Interviewer: What chemical problem does this site pose?

Designer: The target, a WXG100 family type VII secretion protein from Rhodococcus, presents a long helical surface where greasy side chains lie beside acidic and other polar ones. A binder has to cover the first kind without leaving the second short of partners.

Interviewer: The target sequence is: MPALGGDAFKVDLQQLDSAIASMQEFTDDISEILEQVSNTVAALRVNWTGIGSDAYHDAQDRWVRGARDMTDNVTELREVAKTAHANYSNAIDANTSMWLM

The starting minibinder is: SLEQLREDSDAIARVFDRIARQYSPFRAGSGPPSGAMRRASRRLNAIERDLTGVDRRLERLLEEAER

Here is the predicted structure of the unmutated complex.
């Protein structure tokens, strides 16, 4: 194990914390996009007549399913990143204890 | 351990790649354009930048711990 101090890990933890926060904000924005798509489709259905209604429904369904899958994957990313953060923090704490002996 | 930190980094990279691939069709204008879409794009880029920085620091640490 190199003798690199907590400053190296502190910098990594700061970037990881920023990524975790950005993941939450990304999830919020995807949810907003999904709401906007849903509202746009509802407005178009009220004012739209003609061919393509079934194809439009299929495209909307793909959008909604894709957005849900993406949100699930971002949730997984946040969990993995939180686990990494805890492991990095524990590694820092263990090194600190060794130095106090 | 350094092995656990490497496993964490690999797991992060795998999940992020999945997200980036899923997001590409949304950004290409498959749906209606919106301010939220632009914000989401910026946030995904910021996530990529931060995760890349963490990965670079971890790789340097692992190289220095080489046995």
């Amino acid at each position: 194990m190199p003798a690199l101090g907590g400053d190296a890990f502190k910098v990594d933890l700061q970037q990881l914390d920023s990524a975790i926060a950005s993941m939450q904000e990304f999830t919020d924005d995807i949810s907003e996009i999904l709401e906007q798509v849903s509202n746009t489709v509802a407005a178009l259905r009220v004012n739209w007549t003609g061919i393509g209604s079934d194809a439009y429904h299929d495209a909307q369904d793909r959008w909604v399913r894709g957005a849900r899958d993406m949100t699930d994957n971002v949730t997984e990313l946040r969990e993995v990143a939180k686990t990494a953060h805890a492991n990095y923090s524990n590694a820092i704490d263990a090194n600190t204890s060794m130095w106090l002996m | 351990s350094l092995e656990q930190l490497r496993e964490d980094s690999d797991a992060i990279a795998r999940v992020f790649d999945r997200i980036a691939r899923q997001y590409s069709p949304f950004r290409a204008g498959s749906g209606p354009p919106s301010g939220a879409m632009r914000r989401a794009s910026r946030r995904l880029n910021a996530i990529e930048r931060d995760l890349t920085g963490v990965d670079r620091r971890l790789e340097r640490l692992l190289e220095e711990a080489e046995r």

What kind of evidence do we have?

Designer: All the structures and binding outcomes here are computational estimates, and none has been measured. In the starting model, two binder helices lie along the target. Each mutant is built on the current lead and compared with it.

Interviewer: What does I19L do in the binder's first helix?

Designer: Predicted affinity is higher, making this the current lead. Isoleucine touches target N73, V74 and L77, whereas leucine keeps V74 and turns toward target F26 and M70. Moving the side chain's branch outward may let it settle better against that hydrophobic patch.

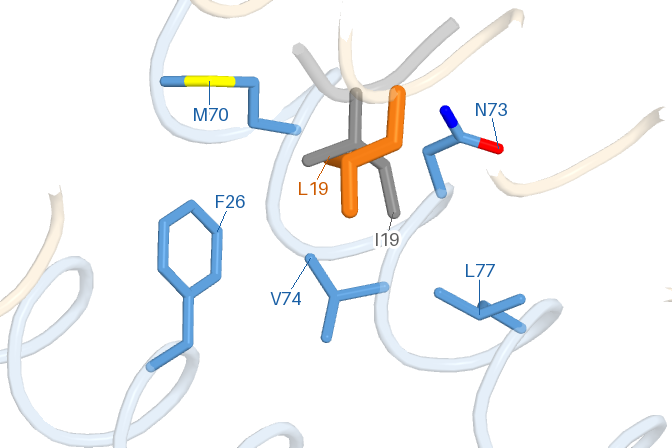
I19L is shown with the old side chain in gray, the new one in orange, and target F26, M70, N73, V74 and L77 in blue. Dashes in these pictures mark polar contacts in a single prediction; the text counts only contacts that most of the models share.

Interviewer: And V15I, one turn earlier?

Designer: It raises predicted affinity and is carried forward. Isoleucine retains valine's contacts with target E76 and L77 and also reaches V80. The extra carbon plausibly covers more nonpolar surface while keeping a similar branched shape.

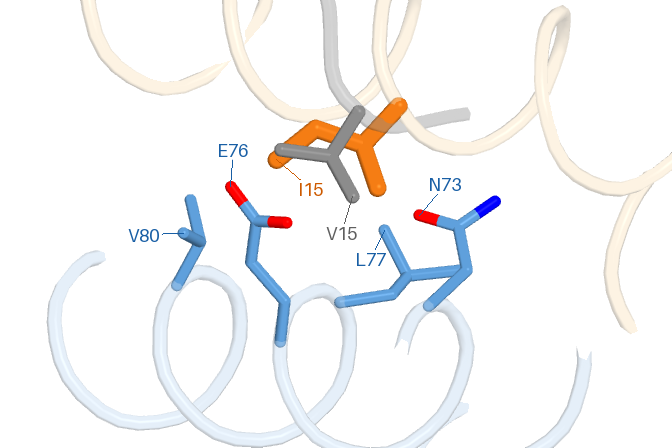
V15I is shown with target N73, E76, L77 and V80.

Interviewer: How does A36R+L51F fare in the second helix?

Designer: Predicted affinity is far lower, so the current lead stays. Binder A36 rests against target E32 and I33, and binder L51 against target A19 and M23. The mutant cannot be placed reliably on the target, leaving no new contacts to read. Both edits add bulk, so crowding is possible, but neither can be singled out.

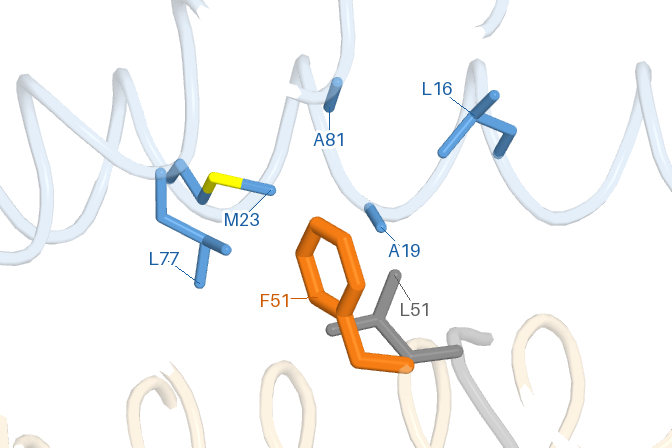
L51F is shown with target L16, A19, M23, L77 and A81.

Interviewer: What about P25R, in the first helix?

Designer: This mutant has higher predicted affinity and becomes the current lead. Proline only grazes target W63, and arginine finds no lasting partner, so direct contacts don't explain the gain. Removing proline may relax the helix. Elsewhere, binder L5 reaches target F9 and binder D50 gains a hydrogen bond to target Q15.

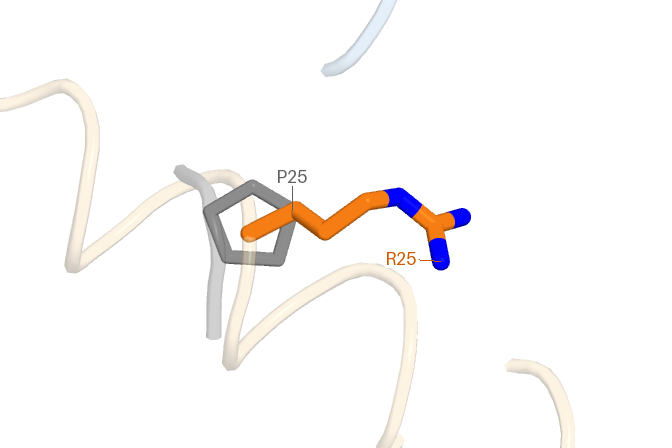
P25R is shown, with no target residue near enough to be drawn.

Interviewer: What happens with R39M+L58P?

Designer: Predicted affinity falls a long way, and both edits are dropped. Binder R39 forms salt bridges with target D29 and E32, while neutral methionine merely brushes D29. Binder L58 skims target Y88, and proline makes no persistent contact. Lost charge pairing or a proline disturbing the second helix could each be responsible.

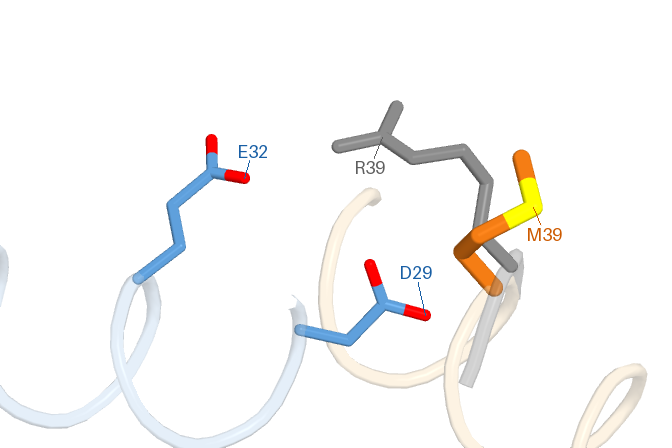
R39M is shown with target D29 and E32.

Interviewer: And L19V+R43H?

Designer: Predicted affinity is higher, and both edits enter the current lead. Valine gives up target F26 and M70, keeps V74 and touches N73. In the second helix, histidine trades arginine's salt bridges with target E25 and D29 for a hydrogen bond to D29, stays against E25 and F26, and adds S22. Binder Q22 also gains a hydrogen bond to target D69. Smaller side chains may let the helices seat differently, though the credit cannot be divided.

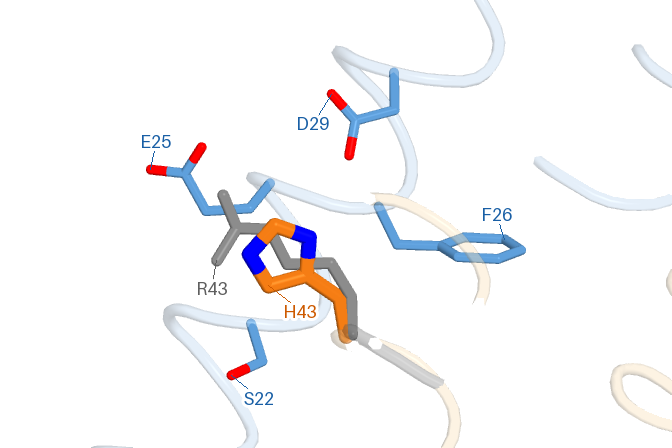
R43H is shown with target S22, E25, F26 and D29.

Interviewer: What does L61V do, near the end of the second helix?

Designer: It leaves predicted affinity about the same and is not kept. Leucine and valine both touch target F9, so a shorter hydrophobic side chain seems sufficient at this edge.

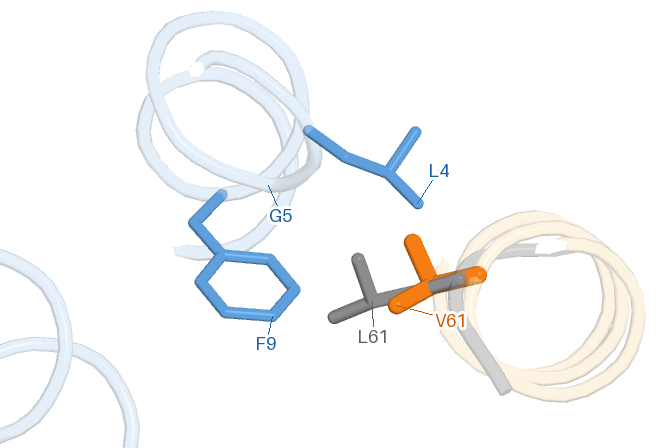
L61V is shown with target L4, G5 and F9.

Interviewer: What about L44A, midway along that helix?

Designer: The result is much lower predicted affinity, so leucine stays. Both residues touch target F26, but alanine's methyl group can cover little of an aromatic ring and may leave a cavity. Contacts also shift elsewhere: binder I12 loses target V80, and binder D50 loses its hydrogen bond to target Q15.

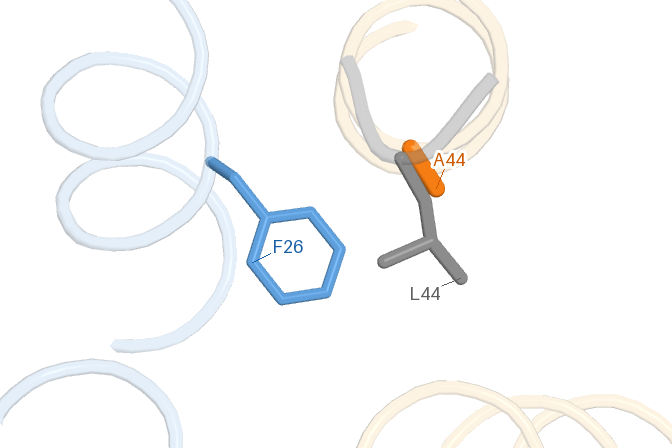
L44A is shown with target F26.

Interviewer: How does A11L compare?

Designer: Predicted affinity is essentially unchanged, and the current lead stands. From the first helix, alanine hardly reaches target V80, while leucine lies against it. Binder I12 already covers that valine, which may be why another contact adds so little.

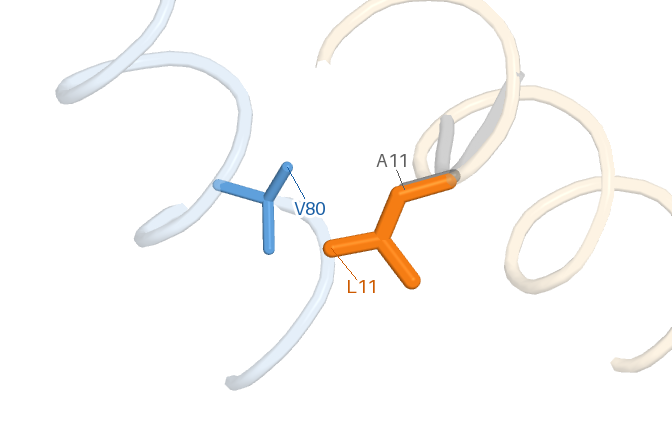
A11L is shown with target V80.

Interviewer: And M37L, early in the second helix?

Designer: There is little change in predicted affinity, so methionine remains. Either residue meets target I33, suggesting that this spot accepts a medium hydrophobic side chain whether it is straight or branched.

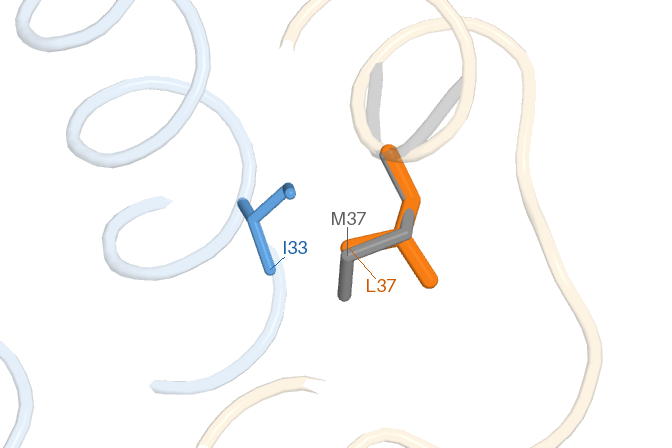
M37L is shown with target I33.

Interviewer: What comes of L51M?

Designer: Predicted affinity is far lower, and the edit is discarded. In the current lead, leucine touches target A19. Methionine keeps that contact and adds target L16, but the hydrogen bonds from binder Q22 to target D69 and binder D50 to target Q15 disappear. A longer side chain may disturb the seating of the helices. That would also fit the phenylalanine mutant, although it carries a second edit.

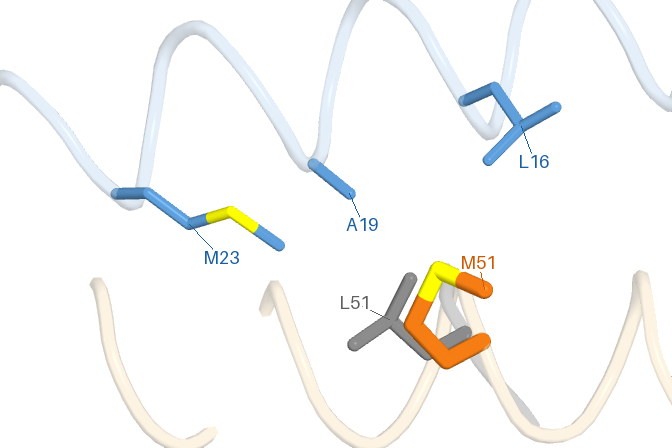
L51M is shown with target L16, A19 and M23.

Interviewer: What about I47V, one turn back?

Designer: Predicted affinity holds about level, and isoleucine is retained. Valine preserves the contacts with target S22 and M23 and adds A19, while binder H43 loses touch with S22. Both residues branch at the beta carbon, next to the backbone, and that shape may matter more than the missing carbon.

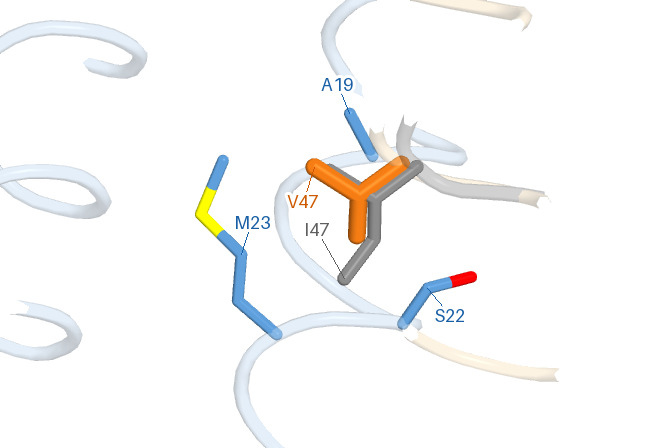
I47V is shown with target A19, S22 and M23.

Interviewer: How does the binder's F26N+R57M fare?

Designer: It has much lower predicted affinity and is set aside. Binder F26, in the first helix, nestles among target I30, I33, W63, A67 and M70. Asparagine stays by W63 and M70, hydrogen bonding with W63, but loses the rest of that hydrophobic cluster. In the second helix, methionine still touches target A8 and D12, but lacks arginine's salt bridge to D12 and hydrogen bond to Q15. Either loss could be costly, and this mutant does not separate them.

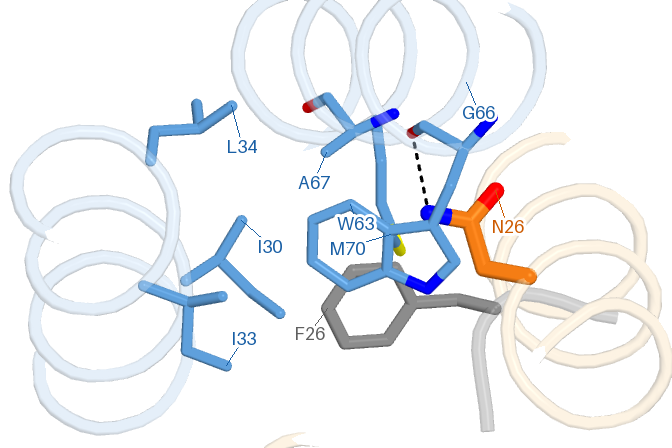
Binder F26N is shown with target I30, I33, L34, W63, G66, A67 and M70.

Interviewer: And H43N?

Designer: Predicted affinity is about the same, so histidine stays. Asparagine gives up target S22 and E25 but preserves the contact with target F26 and the hydrogen bond to D29. A compact polar residue that satisfies this aspartate appears to be enough.

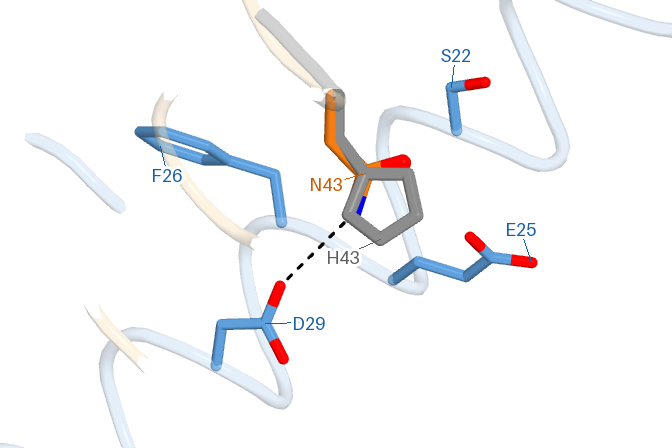
H43N is shown with target S22, E25, F26 and D29.

Interviewer: What does L5T+V19W do in the first helix?

Designer: Predicted affinity drops steeply, and neither edit is kept. Binder L5 lies against target N87 and Y88, and binder V19 against N73 and V74, but the mutant has no trustworthy bound arrangement. Threonine offers less nonpolar surface, and tryptophan may overfill a space that accommodates isoleucine, leucine or valine. Either or both could be the cause.

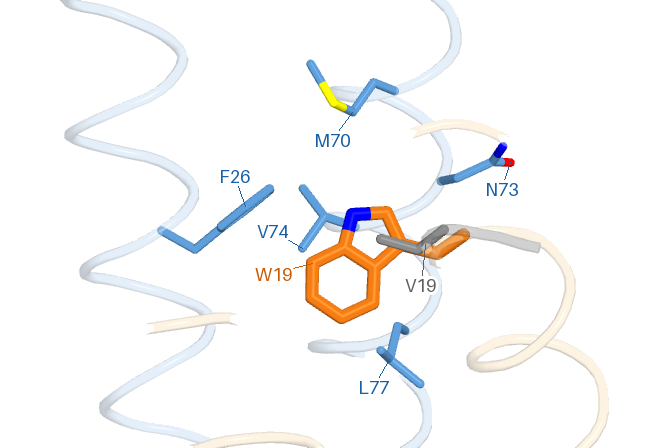
V19W is shown with target F26, M70, N73, V74 and L77.

Interviewer: What about A46G, in the second helix?

Designer: It makes no real difference to predicted affinity and is not adopted. Alanine only just reaches target S22, and glycine has no stable contact, while neighbouring binder I47 picks up target A19. The methyl group seems to contribute little to the interface.

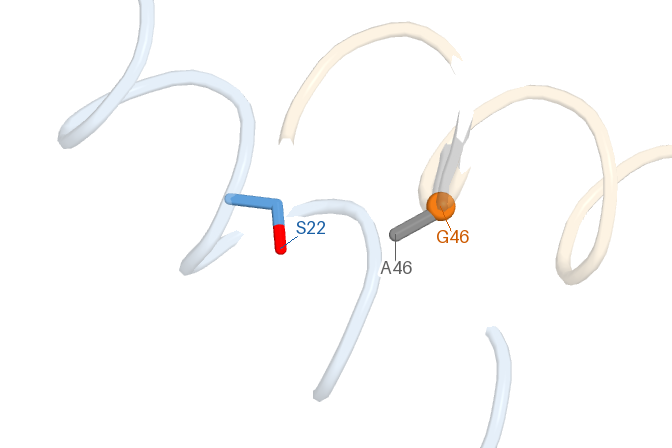
A46G is shown with target S22.

Interviewer: And Q22M, in the first helix?

Designer: Predicted affinity is comparable, so glutamine remains. It hydrogen bonds to target D69 and N73 and touches M70. Methionine lies against the same residues without those bonds, and binder R18 gains a hydrogen bond to N73. These changes may offset each other, and glutamine's bonds look replaceable.

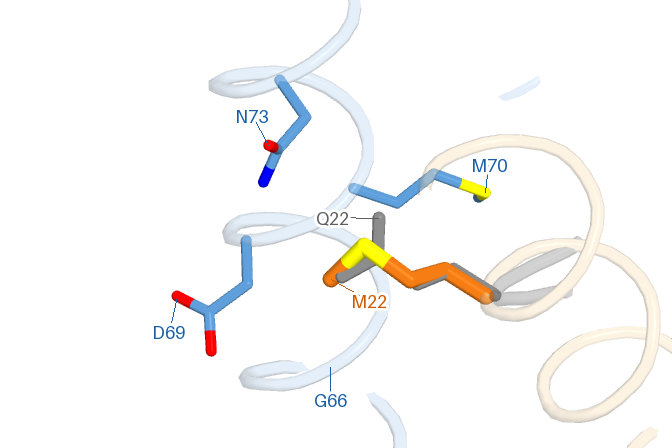
Q22M is shown with target G66, D69, M70 and N73.

Interviewer: What happens with I47L?

Designer: Predicted affinity is far lower, and the current lead holds. Leucine keeps target M23 but exchanges S22 for A19. Binder H43 loses S22 too, and the hydrogen bonds of binder Q22 to target D69 and binder D50 to target Q15 are gone. Since valine is tolerated and leucine matches isoleucine in size, the likely issue is where the side chain branches.

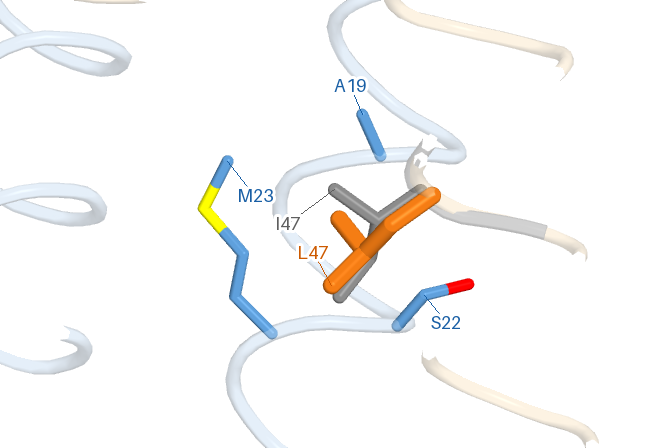
I47L is shown with target A19, S22 and M23.

Interviewer: Which design is best overall?

Designer: The one carrying V15I+I19V+P25R+R43H relative to the start, with valine arriving by way of leucine. Its predicted affinity is far higher than the starting design's, and its interface is modelled with confidence.

Its sequence is: SLEQLREDSDAIARIFDRVARQYSRFRAGSGPPSGAMRRASRHLNAIERDLTGVDRRLERLLEEAER

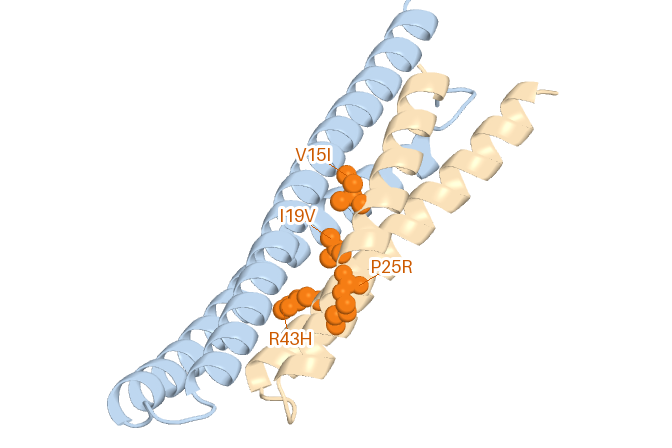
The final complex is shown with the target in pale blue, the binder in pale orange and the side chains that differ from the start as orange spheres.

Interviewer: So what does this target want from a binder?

Designer: The predictions favor closely fitted hydrophobic side chains along both helices. On the first, binder I12, I15 and F16 gather around target L77, with isoleucine preferred to valine at 15. A modest aliphatic residue suits binder position 19, and arginine does better than proline at 25. Binder Y23 and F26 cover the patch around target I30 and M70, and binder L5 meets target Y88. On the second helix, the predictions favor leucine at 44 against target F26, a beta-branched residue at 47 against target M23, and leucine at 51 against target A19.

Around that core, the favored design pairs binder R39 with target D29 and E32, and binder R57 with target D12, although neither arginine is tested alone. Histidine or asparagine at binder position 43 can hydrogen bond to target D29. The bond from binder D50 to target Q15 vanishes in several mutants with much lower predicted affinity, so it may signal a well-seated helix. Binder positions 11, 22, 37, 46 and 61 tolerate the edits tried.

The clearest things to avoid are alanine at 44, leucine at 47 and methionine at 51. Paired edits also argue, less firmly, against large aromatics at 19 or 51, proline at 58 and a small polar residue in place of binder F26. Across these predictions, the shape of a side chain matters more than simply adding a contact.